# Mutating a minibinder against Mini-ribonuclease 3

The target is Mini-ribonuclease 3 from Halobacteroidaceae: MFNDILELPERPRLFSPETMAYIGDSIYEVFIRSYLIEQGLRKGNSLHQQAVKYVNAGAQAELLQQLESYLTEEEEAIVRRGRNSNSGSVPKNADVVDYRYSTAFEALLGYLYLEGKKVRLEEVLTEIKGIIDEIE

The starting binder is: SKYARLARRKIEELAAKYPGRKRLQEILRPAAEKFIRRAREAGKLTEKAVEEFMREQRERAESYMRLVKRIRQ

Computed backbone of the complex, before any changes:
């Protein structure tokens, strides 16, 4: 985490869900790519094609539904803000529900990262890994 | 209370529909305990609350199976 090097202009909970999701998108991408390397890169498709199966909005939306009961009240509040974000920037061909849920999923991860909540971020990612491992 | 027992029984019935999905079962059971605790604290542990909770858990189980399909493609 970069909190020792960077100085944020606001407390992370004051950022928009979209700003938190902007960071969370990168955090999750790094996590999934690292997970695929751990799996040995032998799933039959290119690394890029394998990563897409996990990082797409639909997959993130379904993962969020599995995580909801695991979340603290603080984390639930971040997720609600992400789901309820009334953004005019939904891609034209995107499923609106999947997009809003994926925004909430990424906002959760971005929030934990930007707040410097390393242990909690790792706990949430470990929960995600447990779900993904069983499916594989 | 009888509604706490009802919620636990219905979660076990739901979990039993997915015998090869231990991770899903490990999600469903703690969700029931969290629901019971919060509903008791609010004074709202009722049959109606259990029914709504179970509707959400059935959707969560369906969502889990959609995730399986997406990843295994």
């Amino acid at each position: 985490m970069f909190n020792d090097i960077l100085e944020l202009p606001e407390r992370p909970r004051l950022f928009s869900p979209e700003t938190m999701a902007y960071i969370g998108d990168s955090i999750y991408e790094v996590f999934i790519r690292s997970y695929l390397i751990e799996q040995g890169l032998r799933k039959g498709n290119s690394l890029h094609q394998q990563a897409v199966k996990y990082v797409n909005a639909g997959a993130q939306a379904e993962l969020l539904q599995q995580l909801e009961s695991y979340l603290t009240e603080e984390e639930e509040a971040i997720v609600r803000r992400g789901r309820n974000s009334n953004s005019g920037s939904v891609p034209k061909n995107a499923d609106v529900v999947d997009y809003r849920y994926s925004t909430a999923f990424e906002a959760l991860l971005g929030y934990l990262y930007l707040e410097g909540k390393k242990v909690r971020l790792e706990e949430v990612l470990t929960e995600i890994k447990g779900i993904i491992d069983e499916i594989e | 209370s009888k509604y706490a027992r009802l919620a636990r029984r219905k979660i076990e019935e739901l979990a039993a529909k997915y015998p090869g999905r231990k991770r899903l079962q490990e999600i469903l059971r703690p969700a029931a305990e969290k629901f019971i605790r919060r509903a008791r604290e609010a004074g709202k542990l009722t049959e109606k609350a259990v029914e709504e909770f179970m509707r959400e858990q059935r959707e969560r189980a369906e969502s889990y199976m959609r995730l399986v399909k997406r990843i295994r493609q």

All structures and binding effects here are computed, and confirming them would take experiments.

## Round 1

Problem: Binder R23 (helix 2) pairs with target E127 and lies across G130, I131 and E134. Binder A31 (helix 2) grazes target S69, and binder R72 (helix 3) hydrogen-bonds to the target's I135 backbone. With R23->H/A31->L/R72->D, which way would predicted binding move?

Solution: Sharply downward, so the starting binder remains the working design. No reliable complex emerges. Losing positive charges against an acidic surface may contribute, but the mutations cannot be separated.

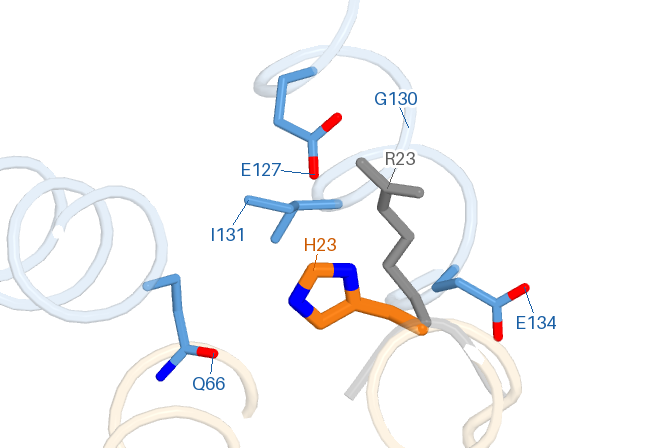
R23->H near target Q66, E127, I131 and E134, with the old side chain gray, the new one orange and target residues blue. The close-ups each come from a single predicted structure, whose polar contacts are dashed; a bond that most other predictions lack is treated as absent in the text.

## Round 2

Problem: Binder E59, on helix 3, only brushes target Q65. Say whether E59->Y hurts or helps predicted binding.

Solution: Neither, and the mutation is set aside. The tyrosine and binder R60 settle against target Q65, and binder I27 reaches target Q66, but these added contacts bring no evident benefit.

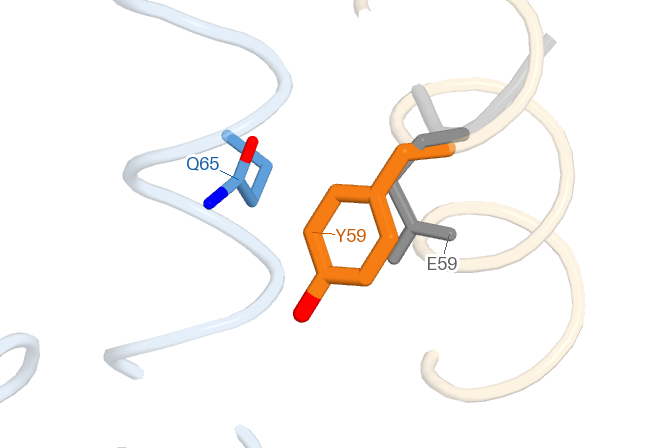
E59->Y beside target Q65.

## Round 3

Problem: Binder P30, within helix 2, makes no lasting target contact. If we introduce P30->R, does binding go down?

Solution: No, it is predicted to rise, and R30 joins the working design. The arginine rests against target S69 and Y70 and forms a salt bridge with E127. Charge pairing probably helps, as may removing a proline, which interrupts helical hydrogen bonding.

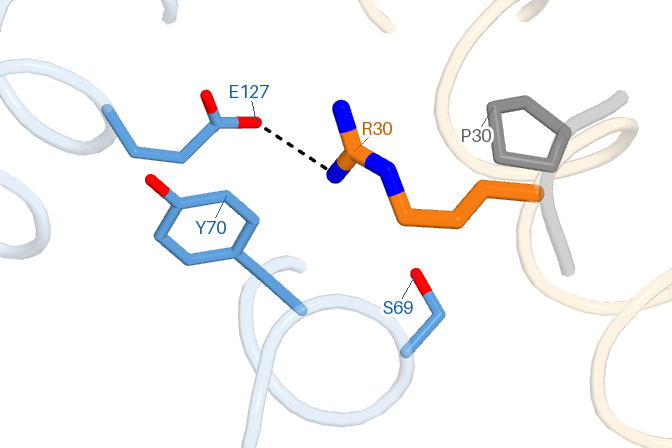
P30->R with target S69, Y70 and E127.

## Round 4

Problem: On binder helix 3, E59 grazes target Q65 and R66 forms a salt bridge with target E62. The binder's terminal Q73 makes a backbone hydrogen bond to target K53. Imagine a version differing only by E59->D/R66->Y/Q73->E. How would its affinity compare?

Solution: Its predicted affinity is much lower, and it is discarded. D59 loses contact, while Y66 and E73 merely skim their former partners. The lost salt bridge and a more negative binder are plausible causes.

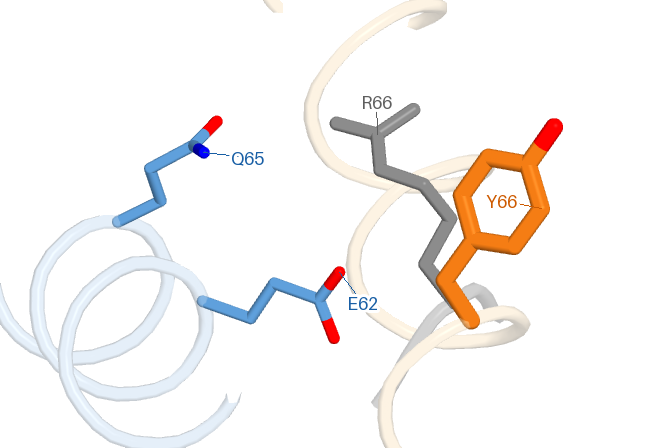
R66->Y near target E62 and Q65.

## Round 5

Problem: On binder helix 2, K22 bonds through its backbone to target E134, while K34 pairs with target E76 and hydrogen-bonds to the E68 and L71 backbones. Binder L67 (helix 3) nestles among target A59, E62, L63 and I135. What does K22->Y/K34->F/L67->I do to affinity?

Solution: It greatly lowers predicted affinity, leaving no trustworthy bound structure, and the working design stands. Phenylalanine cannot reproduce lysine's polar bonds, and isoleucine branches closer to the backbone than leucine; either could matter.

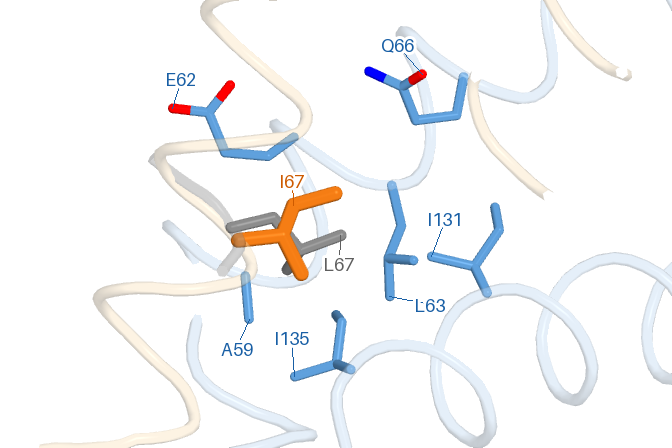
L67->I among target A59, E62, L63 and I135.

## Round 6

Problem: Binder I11 (helix 1) has no steady target partner, R23 still pairs with target E127, and binder V68 (helix 3) touches target I135. If the working design acquires I11->L/R23->K/V68->A, where does binding move?

Solution: Upward, by prediction, and all three are kept. K23 and A68 preserve the old contacts, and L11 stays off the interface. Binder R21 and L24 now engage target E134, although binder E26 approaches the like-charged target E127. Smaller side chains may allow closer seating, but no single mutation can be credited.

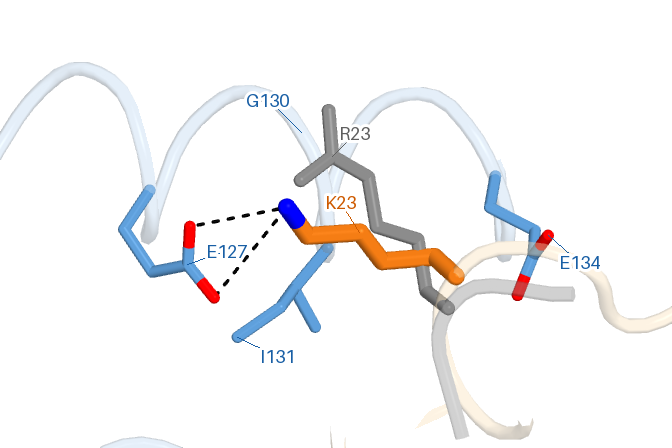
R23->K with target E127, G130, I131 and E134.

## Round 7

Problem: Binder A15 (helix 1) and E33 (helix 2) lack stable target contacts, while I71 (helix 3) leans on target Y54 and I135. Does A15->V/E33->R/I71->L help or hurt?

Solution: Neither; predicted binding is similar, and nothing is adopted. L71 retains those partners and adds target K53, while binder R21 stops resting on target E134. A similar hydrophobic residue seems acceptable at 71.

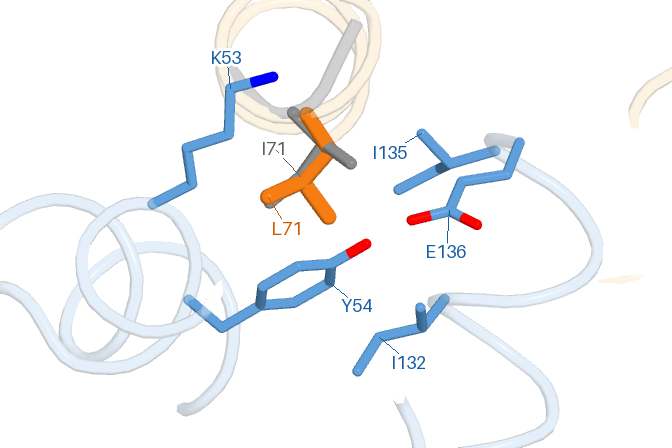
I71->L near target K53, Y54 and I135.

## Round 8

Problem: On binder helix 2, K23 and K34 pair with target E127 and E76 respectively, and binder L24 bonds through its backbone to target E134. With K23->Y/L24->H/K34->L, does binding fall?

Solution: Yes, it is predicted to drop steeply, so the working design is unchanged. Y23 hydrogen-bonds to target E127 and H24 keeps the backbone bond, but L34 only rests against target S69. The loss of the lysines' salt bridges and K34's hydrogen bonds probably explains much of the drop.

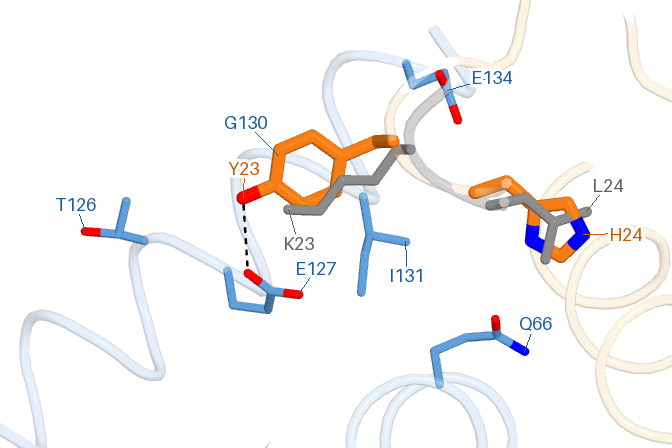
K23->Y/L24->H near target E127, G130, I131 and E134.

## Round 9

Problem: Binder E56, on helix 3, has no persistent target contact. How would a version carrying only E56->K compare in affinity?

Solution: Its computed affinity is roughly unchanged, and E56 stays. The lysine finds no partner either, suggesting that positive charge does little unless placed near one.

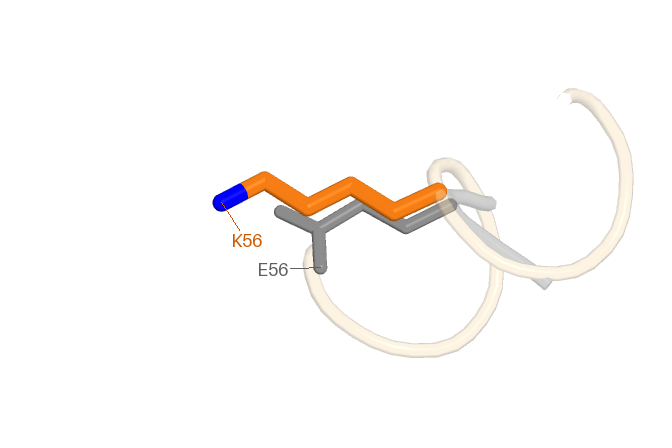
E56->K, with no target residue close enough to draw.

## Round 10

Problem: Binder loop residue R21 touches target E134 and hydrogen-bonds to its backbone. Binder K22 also bonds to that glutamate, while binder M65 (helix 3) lies off the interface. What does R21->M/K22->E/M65->E do to affinity?

Solution: It raises predicted affinity, and all three enter the working design. M21 only grazes target E134, E22 keeps its backbone bond, and E65 finds no partner. Binder I71 gains contact with target E136, but the contacts do not readily explain the improvement.

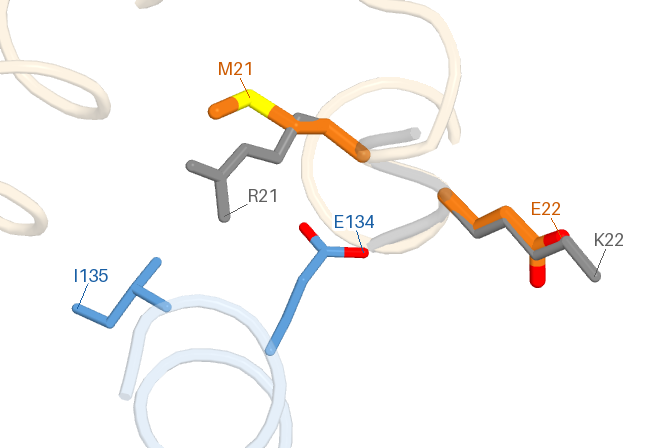
R21->M/K22->E beside target E134 and I135.

## Round 11

Problem: Binder L24 bonds to target E134. Binder R60 (helix 3) hydrogen-bonds with target Q65 and Q66 and pairs with E68, while binder I71 meets target K53, Y54, I135 and E136. Which way would L24->Y/R60->L/I71->S move binding?

Solution: Far downward in the prediction, and the set is dropped. No dependable pose is found. Stripping charge from 60 and hydrophobic bulk from 71 are both plausible causes, though Y24 may contribute.

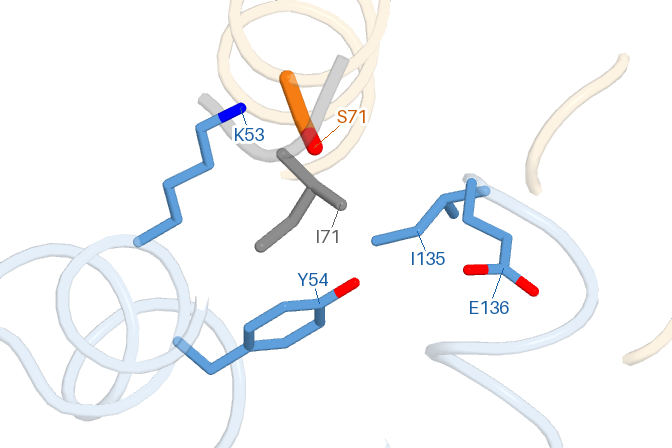
I71->S overlaid on the earlier design's pose, near target K53, Y54, I135 and E136.

## Round 12

Problem: Binder K34 holds target E76 and nearby backbone. Binder Y64 (helix 3) lies against target Q66, I131 and I135 and hydrogen-bonds to E134, while binder L67 sits by target L63. Say whether K34->R/Y64->L/L67->R helps or hurts.

Solution: It hurts predicted binding badly and is not kept. The binder cannot be placed with confidence. Arginine at 67 would push charge into a largely hydrophobic patch, and leucine at 64 lacks tyrosine's hydroxyl, so several explanations are possible.

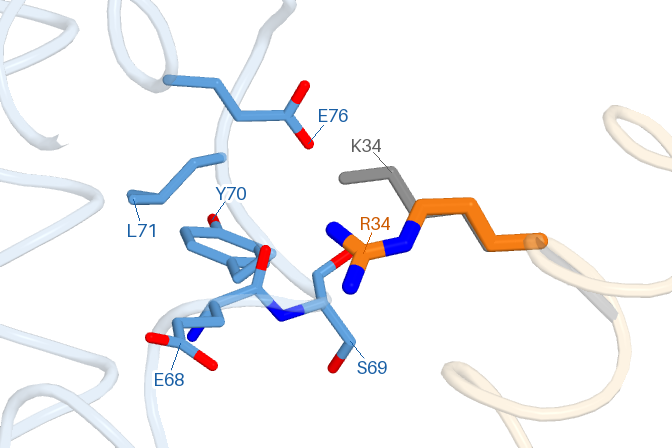
K34->R overlaid on the earlier design's pose, near target E68, S69, L71 and E76.

## Round 13

Problem: Binder R30 pairs with target E127, binder S63 (helix 3) hydrogen-bonds to target E62 and Q66, and binder L67 covers target A59 and L63. If we introduce R30->W/S63->N/L67->D, does binding go down?

Solution: Yes, modelled binding falls heavily, and the working design is retained. With no credible pose, the cause is uncertain. Tryptophan cannot form the salt bridge, and aspartate would face hydrophobic residues and the acidic target E62.

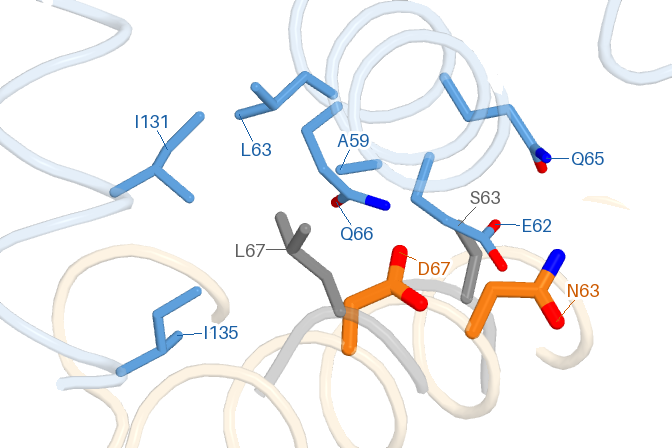
S63->N/L67->D overlaid on the earlier design's pose, near target A59, E62, L63 and Q66.

## Round 14

Problem: Binder R72 hydrogen-bonds to the backbone of target I135 and rests against I135 and E136. Imagine R72->E as the only change. How would affinity compare?

Solution: It is predicted to be far lower, so R72 stays. The glutamate loses those contacts and merely brushes target K53, which binder I71 no longer touches. It cannot donate the hydrogen bond and is probably repelled by the target's acidic end. R72->D may have acted similarly in round 1.

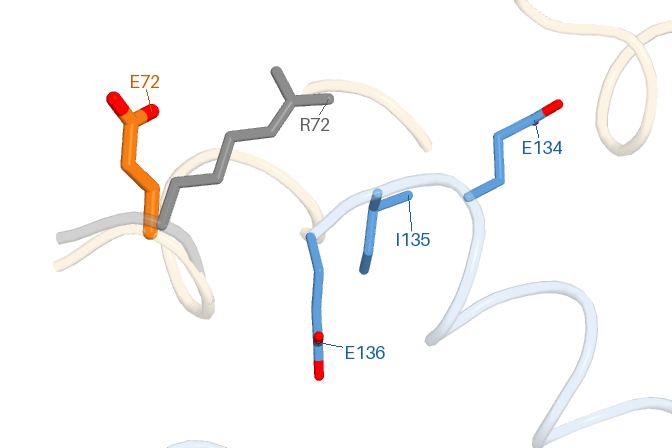
R72->E beside target E134, I135 and E136.

## Round 15

Problem: Binder I27, on helix 2, fits against target Q66 and I131. What does I27->L do to affinity?

Solution: It lowers predicted affinity sharply, and I27 is retained. Leucine keeps target I131 but loses Q66. Binder R30 also slips off target S69, and binder S63 loses its bond to target Q66. Since these side chains are isomers, shape is the likely reason.

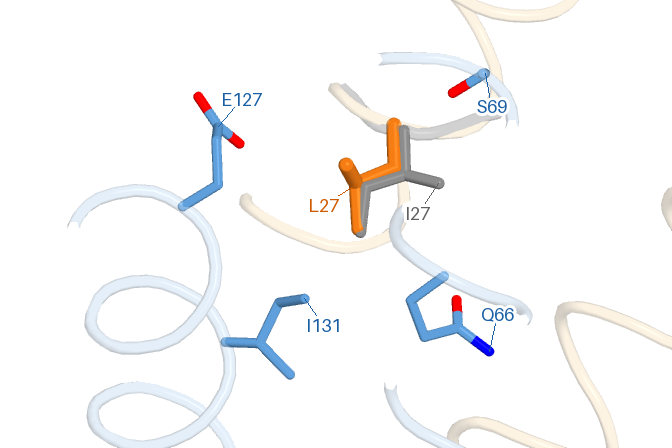
I27->L among target Q66, S69, E127 and I131.

## Round 16

Problem: Binder A31 skims target S69, binder S63 bonds to target E62 and Q66, and binder L67 contacts target A59, E62, L63 and I135. Where would A31->L/S63->F/L67->F move binding?

Solution: Strongly downward, by prediction, and the set is discarded. L31 meets target S69 and F67 keeps leucine's partners, but F63 trades serine's hydrogen bonds for contact with target Q65. Binder I27 and K34 lose target Q66 and S69 respectively, suggesting that the added bulk disturbs the fit.

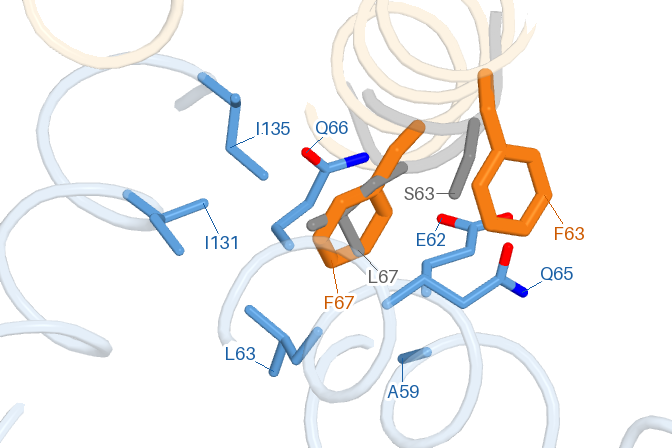
S63->F/L67->F near target A59, E62, L63, Q65, Q66 and I135.

## The resulting design and what the target wants

The best design comes from round 10, carries I11->L/R21->M/K22->E/R23->K/P30->R/M65->E/V68->A, and is predicted to bind far better than the start, with a confidently modelled interface.

Its sequence is: SKYARLARRKLEELAAKYPGMEKLQEILRRAAEKFIRRAREAGKLTEKAVEEFMREQRERAESYERLAKRIRQ

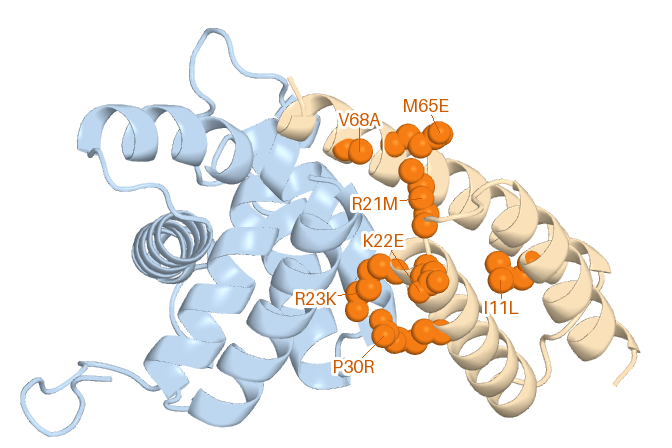
The final complex, with the target pale blue, the binder pale orange and side chains differing from the start as orange spheres.

The predictions favor positive side chains placed against the target's glutamates: binder K23 and R30 at target E127, K34 and R38 at E76, R60 at E68, R66 at E62, and R72 beside I135 and E136. Single mutations support R30 and R72; the rest are inferred from contacts or combined changes.

They also favor closely fitting hydrophobic residues: isoleucine at binder 27 against target Q66 and I131, leucine at binder 67 against target A59, L63 and I135, and isoleucine or leucine at binder 71. Binder S63 and Y64 supply hydrogen bonds alongside them.

The changes to avoid are an acid at 72 and leucine at 27. With less certainty, the predictions also disfavor removing salt bridges, putting charge at 67, and adding aromatic bulk at 63 and 67 together.